Side-chain changes in a minibinder against a Microbacterium ESAT-6-like protein

The starting design is a 67-residue minibinder whose two helices lie along a largely helical target, an ESAT-6-like protein from an unclassified Microbacterium. All structures and binding outcomes described here come from computation, not experiment.

Target sequence: MSDLRVTPESLHAAAGRLRAESGRIDAALSGLDAEVSRLRGEWEGTAQVAYNNAQQQWSATLEQMRDALHRISTATDNIADDYVTADRASAARFG

Starting design: SYIEELKGALARAVKILQNLDEAAKGSDSKEIRNKFRDATEEVTAIAARANELLDELQRMIDEAENS

This is the structural model for those sequences.
Amino acid sequence: MSDLRVTPESLHAAAGRLRAESGRIDAALSGLDAEVSRLRGEWEGTAQVAYNNAQQQWSATLEQMRDALHRISTATDNIADDYVTADRASAARFG
Amino acid sequence: SYIEELKGALARAVKILQNLDEAAKGSDSKEIRNKFRDATEEVTAIAARANELLDELQRMIDEAENS
């Protein structure tokens, strides 16, 4: 139950889940950007600058998260692959 | 809402990394322990900032709906 050790299988699974969350962030961010753009088109001009600035800020931060999760997912897969390679080298040495 | 979808994804991503960080504490490799610790800290910080900005956005949307 409380296995604190990582395994190649658990690392690949976690990397896949991180990539899935990165994709959900990307899709929801696109939806939010479109929704906010429609709202700005309905308002008089004095509020539009504030929304443009806010949109740039949350977009940049969420894109940073999307990119970080993708990078970390790839690194996690690479760590898992290193475990498999080391294990196979050990088995070949004894087999 | 898209804001709630984003907050959900942020929370799930943080949780996945917290679980990996906890599991990595049992690894004999300092490099692996450090990598998952650092990744968890990075994602947690970005998530906290994103949540602040999404909260501000929600307030702006609520305010616009009252105008």
């Amino acid at each position: 139950m409380s296995d604190l050790r990582v395994t190649p299988e658990s690392l690949h699974a976690a990397a896949g889940r991180l990539r899935a969350e990165s994709g959900r962030i990307d899709a929801a961010l696109s939806g939010l950007d479109a929704e906010v753009s429609r709202l700005r088109g309905e308002w008089e001009g004095t509020a539009q600058v504030a929304y443009n600035n806010a949109q740039q800020q949350w977009s940049a931060t969420l894109e940073q998260m999307r990119d970080a999760l993708h990078r970390i997912s790839t690194a996690t897969d690479n760590i898992a692959d290193d475990y498999v390679t080391a294990d196979r080298a050990s088995a070949a040495r004894f087999g | 809402s898209y804001i709630e979808e984003l907050k959900g994804a942020l929370a799930r991503a943080v949780k996945i990394l917290q679980n990996l960080d906890e599991a990595a504490k049992g690894s004999d490799s300092k490099e692996i322990r450090n990598k998952f610790r650092d990744a968890t800290e990075e994602v947690t910080a970005i998530a906290a900032r994103a949540n602040e900005l999404l909260d501000e956005l929600q307030r702006m949307i609520d305010e616009a709906e009252n105008s």

The binder's first helix runs along the target from Leu32 toward Leu4. Its second helix returns from target Tyr83, past Met65 and Trp58, to Trp43. The interface is mostly nonpolar, with salt bridges to target Glu21 and Arg71. Each variant makes one change to the best design so far, called the parent.

1. After E5Q, the binder is predicted to show a gain in affinity over the parent. Glu5, in the first helix, only grazes target Ala28, and glutamine does the same. The change removes a negative charge at the edge of the interface, but the contacts do not explain the gain. Gln5 is carried forward.

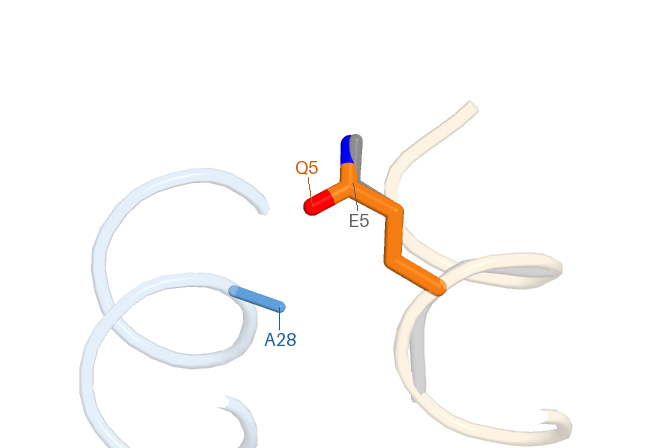
E5Q beside target Ala28, with the old side chain in gray, the new one in orange and target residues in blue. Here and below, any dashes link polar atoms that lie close in one sampled model; the text follows the consensus of the predictions, so the two can differ.

2. Predicted binding after E42R deteriorates sharply. Glu42, in the second helix, forms a salt bridge with target Arg71. Arginine replaces that attraction with two positive charges close together, the likely cause of the loss. Glu42 stays.

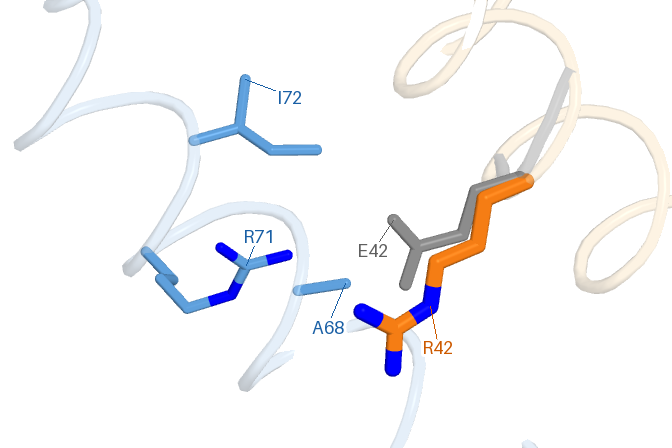
E42R with target Ala68, Arg71 and Ile72.

3. The Y2Q substitution is predicted to underperform the parent by a wide margin. Tyr2, at the start of the first helix, rests against target Ala28, Gly31, Leu32 and Glu35, whereas glutamine reaches only Gly31 and Leu32. A broad ring probably covers the shallow surface at the alanine and glycine better than a flexible polar chain can. Tyr2 is retained.

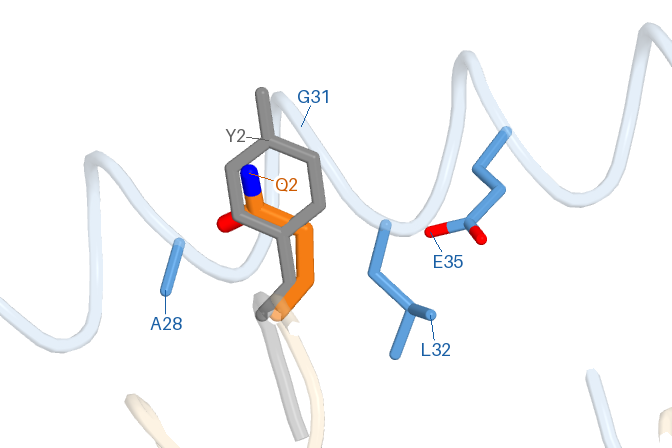
Y2Q with target Ala28, Gly31, Leu32 and Glu35.

4. The L17I variant is predicted to keep about the affinity of the parent. Both isomers contact target Leu18 and Ile72 from the first helix, although binder Val43 loses touch with target Leu69 in the variant. The site appears to accept either branching pattern, and the parent keeps Leu17.

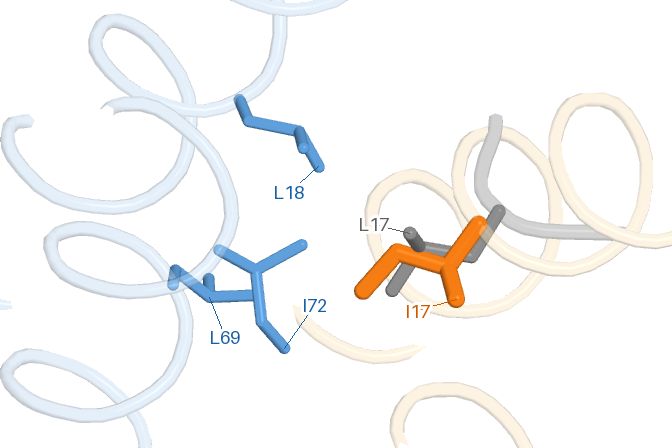
L17I with target Leu18, Leu69 and Ile72.

5. After I61Y, the binder is expected to show a large loss in affinity. Ile61, late in the second helix, sits against target Leu39. In the variant the binder shifts its pose: Tyr61 hydrogen-bonds to target Thr76 and touches Ile79, far from the original site, and binder Met60 leaves target Ala54. The larger ring may not fit the original arrangement, so Ile61 stays.

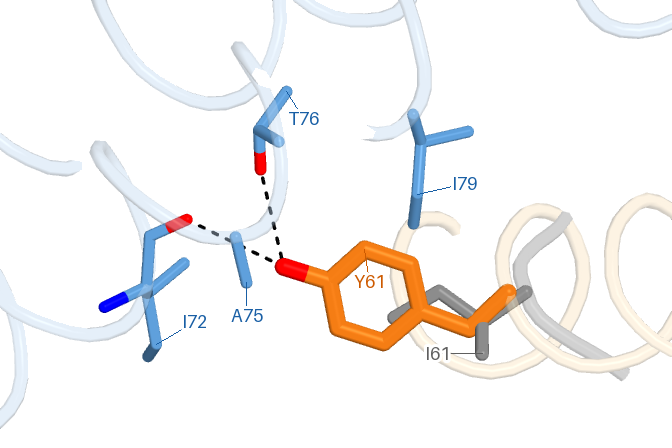
I61Y with target Ile72, Ala75, Thr76 and Ile79, with the old binder laid onto the new pose.

6. Modelled binding after A50L deteriorates greatly. Ala50, in the second helix, lies just within reach of target Thr61 and Leu62. Leucine presses against both and against Met65, but binder Leu10 loses its contact with target Leu62. The added bulk seems to disturb a region that is already well filled, and the change is dropped.

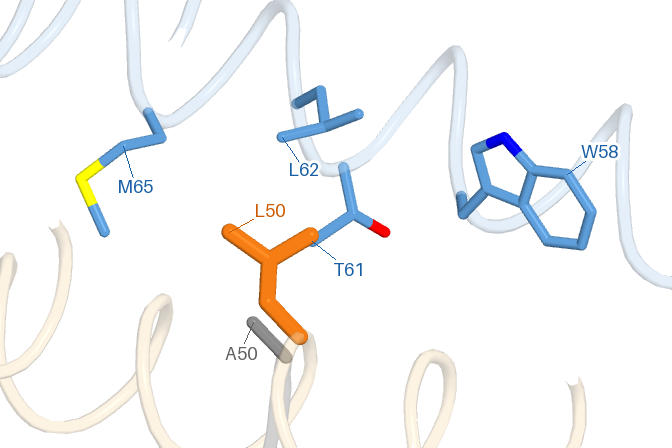
A50L with target Trp58, Thr61, Leu62 and Met65.

7. The N19D substitution is predicted to outperform the parent. Asn19, in the first helix, brushes target Leu4, while aspartate has no lasting contact with the target. An effect of the added charge is possible, but no new interaction accounts for the gain. Asp19 joins Gln5 in the parent.

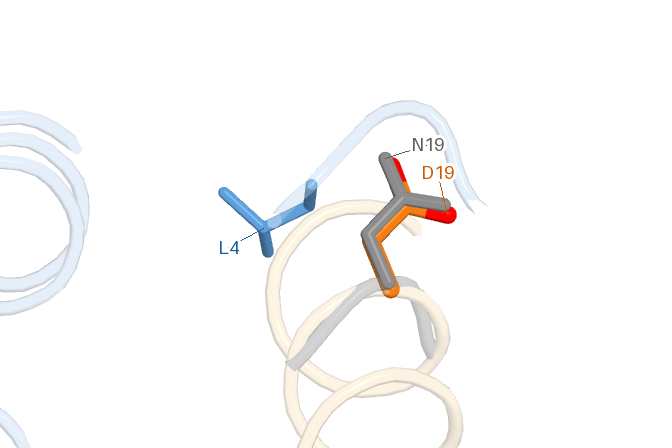
N19D near target Leu4.

8. The F36L variant is predicted to lose much of its affinity for the target. Phe36, in the second helix, nestles among target Leu11, Thr76 and Ile79, and the smaller leucine holds none of these steadily. Binder Ile16 and Ala23 gain contacts with target Ala14 and Arg5, respectively, but these apparently cannot make up for an underfilled pocket. Phe36 stays.

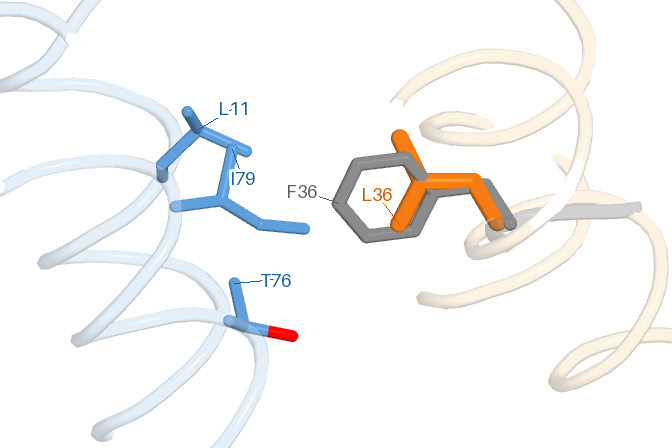
F36L with target Leu11, Thr76 and Ile79.

9. After R12Y, the binder is predicted to show a loss in affinity relative to the parent. Arg12, in the first helix, lies against target Glu21 and forms a salt bridge with it, despite the positive charge of target Arg24 nearby. Tyrosine still touches Glu21 but cannot pair with its charge. The bridge seems to outweigh any repulsion from Arg24, and Arg12 is kept.

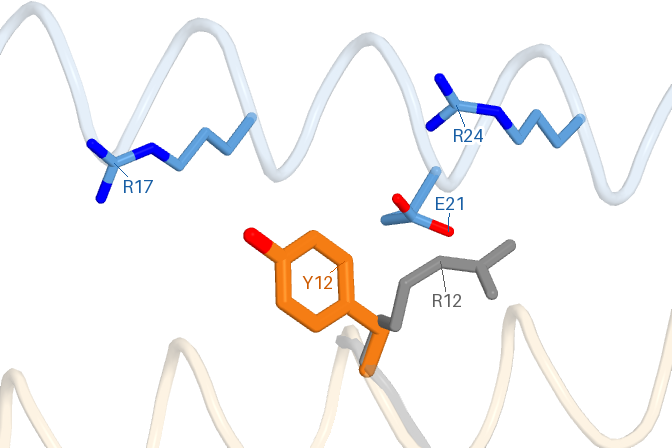
R12Y with target Arg17, Glu21 and Arg24.

10. Computed binding after F36W deteriorates steeply. Tryptophan keeps the contacts of Phe36 with target Leu11, Thr76 and Ile79 and adds a hydrogen bond to Thr76, while binder Leu6 loses target Leu32. The local contacts do not explain so large a loss. Taken with F36L, the result suggests a pocket closely matched to phenylalanine, which remains.

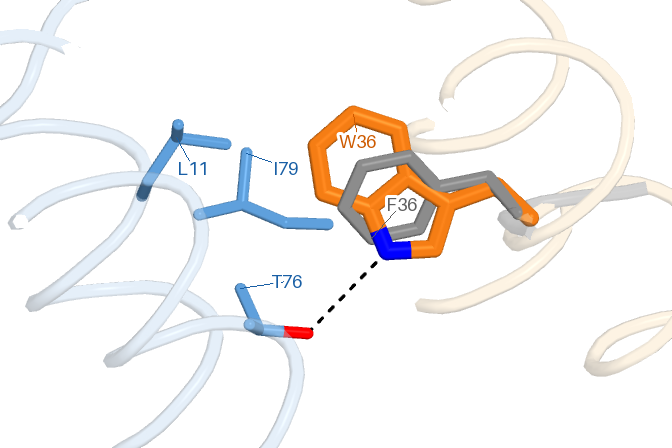
F36W with target Leu11, Thr76 and Ile79.

11. The R12K substitution is predicted to underperform the parent. Lysine keeps the positive charge and still touches target Glu21, yet the salt bridge disappears, as does the contact of binder Leu6 with target Leu32. Tyrosine and lysine both lack the bridge, which suggests that the reach and geometry of arginine matter as well as its charge. Arg12 stays.

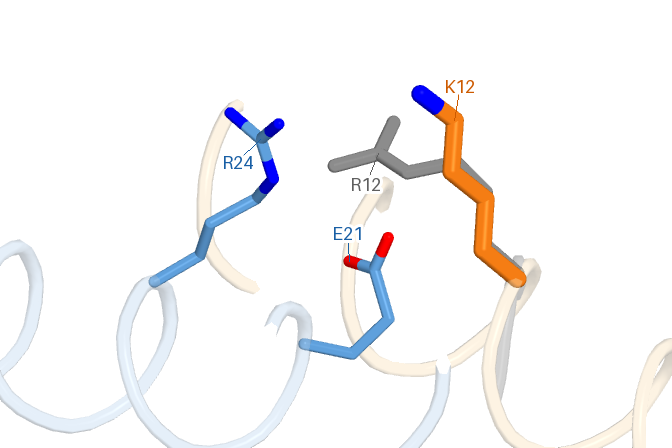
R12K with target Glu21 and Arg24.

12. The K35A variant is predicted to gain affinity for the target. Lys35, in the second helix, only skims target Ile79, and alanine makes no persistent contact. Alanine favors helices and removes a flexible, charged chain next to binder Phe36. Either effect could help, though the contacts establish neither. Ala35 is carried forward.

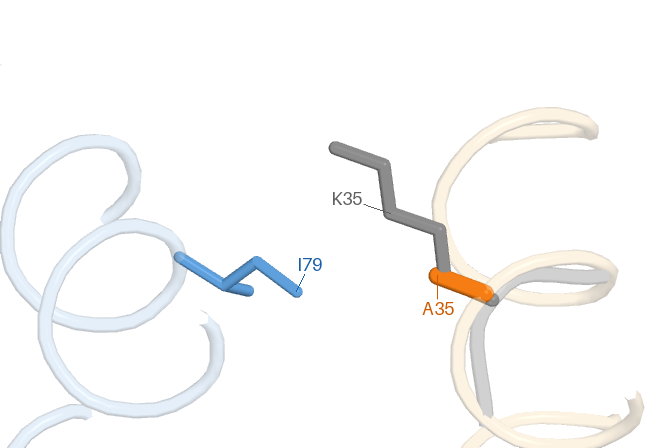
K35A near target Ile79.

13. After E22K, the binder is expected to show parity in affinity with the parent. Glu22, late in the first helix, touches Leu4 in the target's N-terminal loop, and lysine gives up that contact. Reversing the charge here appears to matter little. The parent keeps Glu22.

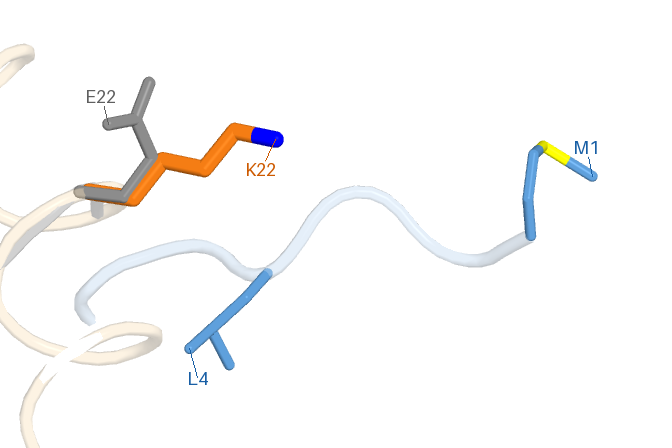
E22K with target Met1 and Leu4.

14. Predicted binding after E22A remains comparable. Alanine also loses target Leu4, and a backbone hydrogen bond between binder Ile61 and target Tyr51 lapses. With lysine and alanine both tolerated, the side chain at position 22 probably contributes little. The parent is unchanged.

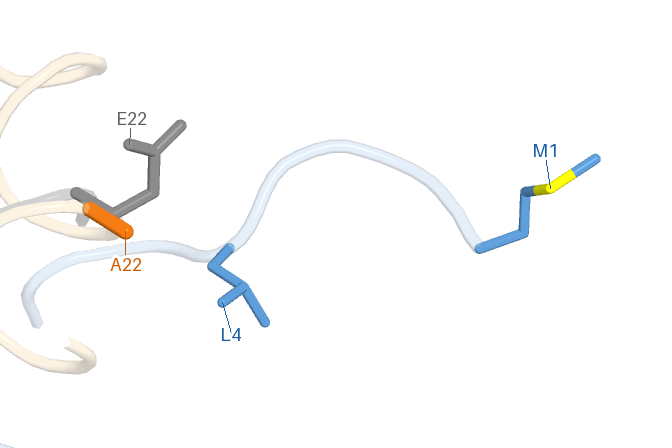
E22A with target Met1 and Leu4.

15. The I32L substitution is predicted to roughly match the parent. Ile32, early in the second helix, contacts target Ile79 and Tyr83, whereas leucine keeps only Tyr83. This end of the interface seems to allow some variation in nonpolar shape. Ile32 is retained.

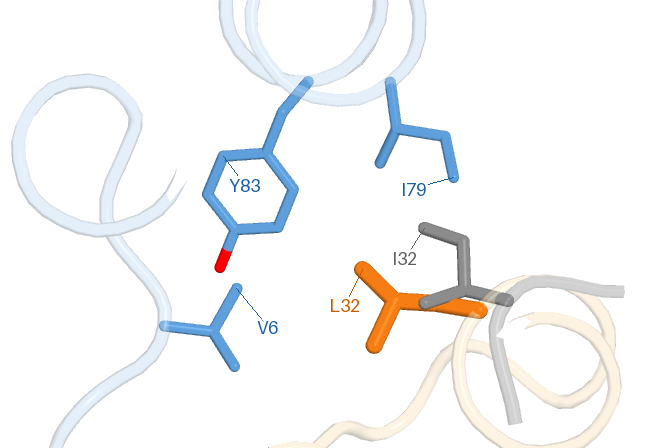
I32L with target Val6, Ile79 and Tyr83.

16. The N34D variant is predicted to keep about the affinity of the parent. Neither residue at this second-helix position engages the target, which is consistent with the lack of effect. Elsewhere, binder Leu20 gains target Leu4 and binder Leu57 loses target Tyr51. The change is not adopted.

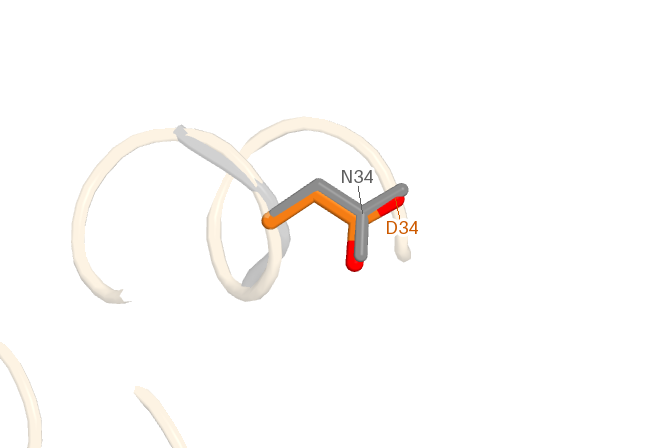
N34D, with no target residue close enough to be drawn.

17. After S27Y, the binder is predicted to show parity in affinity with the parent. Ser27, in the loop between the helices, makes slight contact with target Tyr83. Tyrosine settles against target Val6 and Tyr83, but binder Ile32 loses Tyr83, so the new packing may simply replace the old. Ser27 stays.

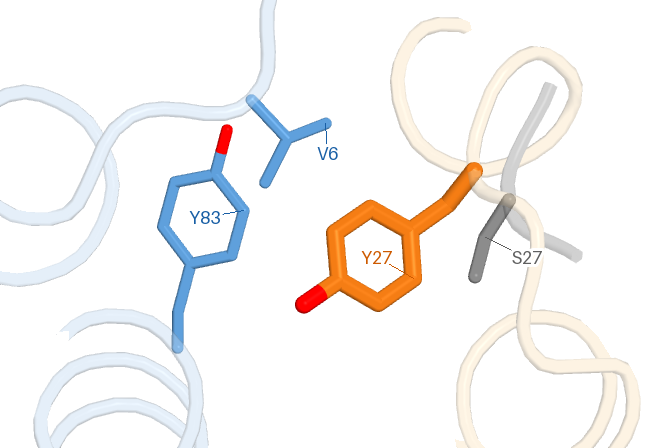
S27Y with target Val6 and Tyr83.

The best design is variant 12, which combines E5Q, N19D and K35A. It has a confidently modelled interface and is predicted to bind far better than the starting design.

Final design: SYIEQLKGALARAVKILQDLDEAAKGSDSKEIRNAFRDATEEVTAIAARANELLDELQRMIDEAENS

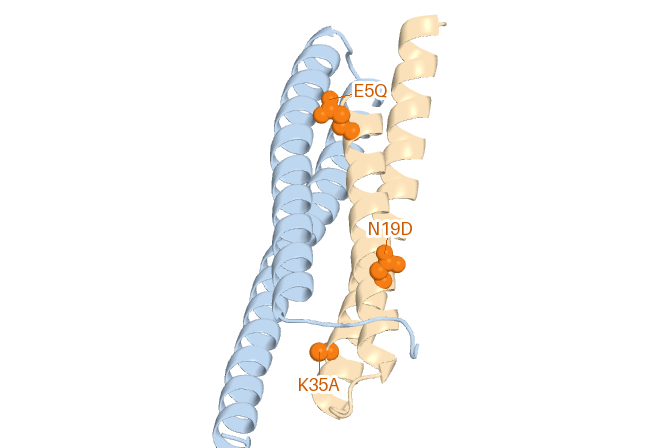
The final complex, with the target in pale blue, the binder in pale orange and the side chains that differ from the start as orange spheres.

Against this target, the predictions favor a long nonpolar face with closely fitted side chains. Binder position 2 prefers tyrosine over target Ala28 to Leu32, and position 36 prefers phenylalanine among target Leu11, Thr76 and Ile79. Small alanine suits position 50, and isoleucine suits position 61 beside target Leu39. Binder Leu6, Leu10, Val43, Ile46, Leu53, Leu57 and Met60 supply much of the remaining packing, although they are not varied here. The favored charges are Arg12 opposite target Glu21 and Glu42 opposite target Arg71.

The predictions disfavor breaking either salt bridge, resizing the ring at 36, replacing the ring at 2 with a slim polar chain, and adding bulk at 50 or 61, even where new contacts form. Positions 17, 22, 27, 32 and 34 tolerate the changes tried. The predicted gains all come from the margins of the interface, with Gln5, Asp19 and Ala35, none of which adds a contact of its own.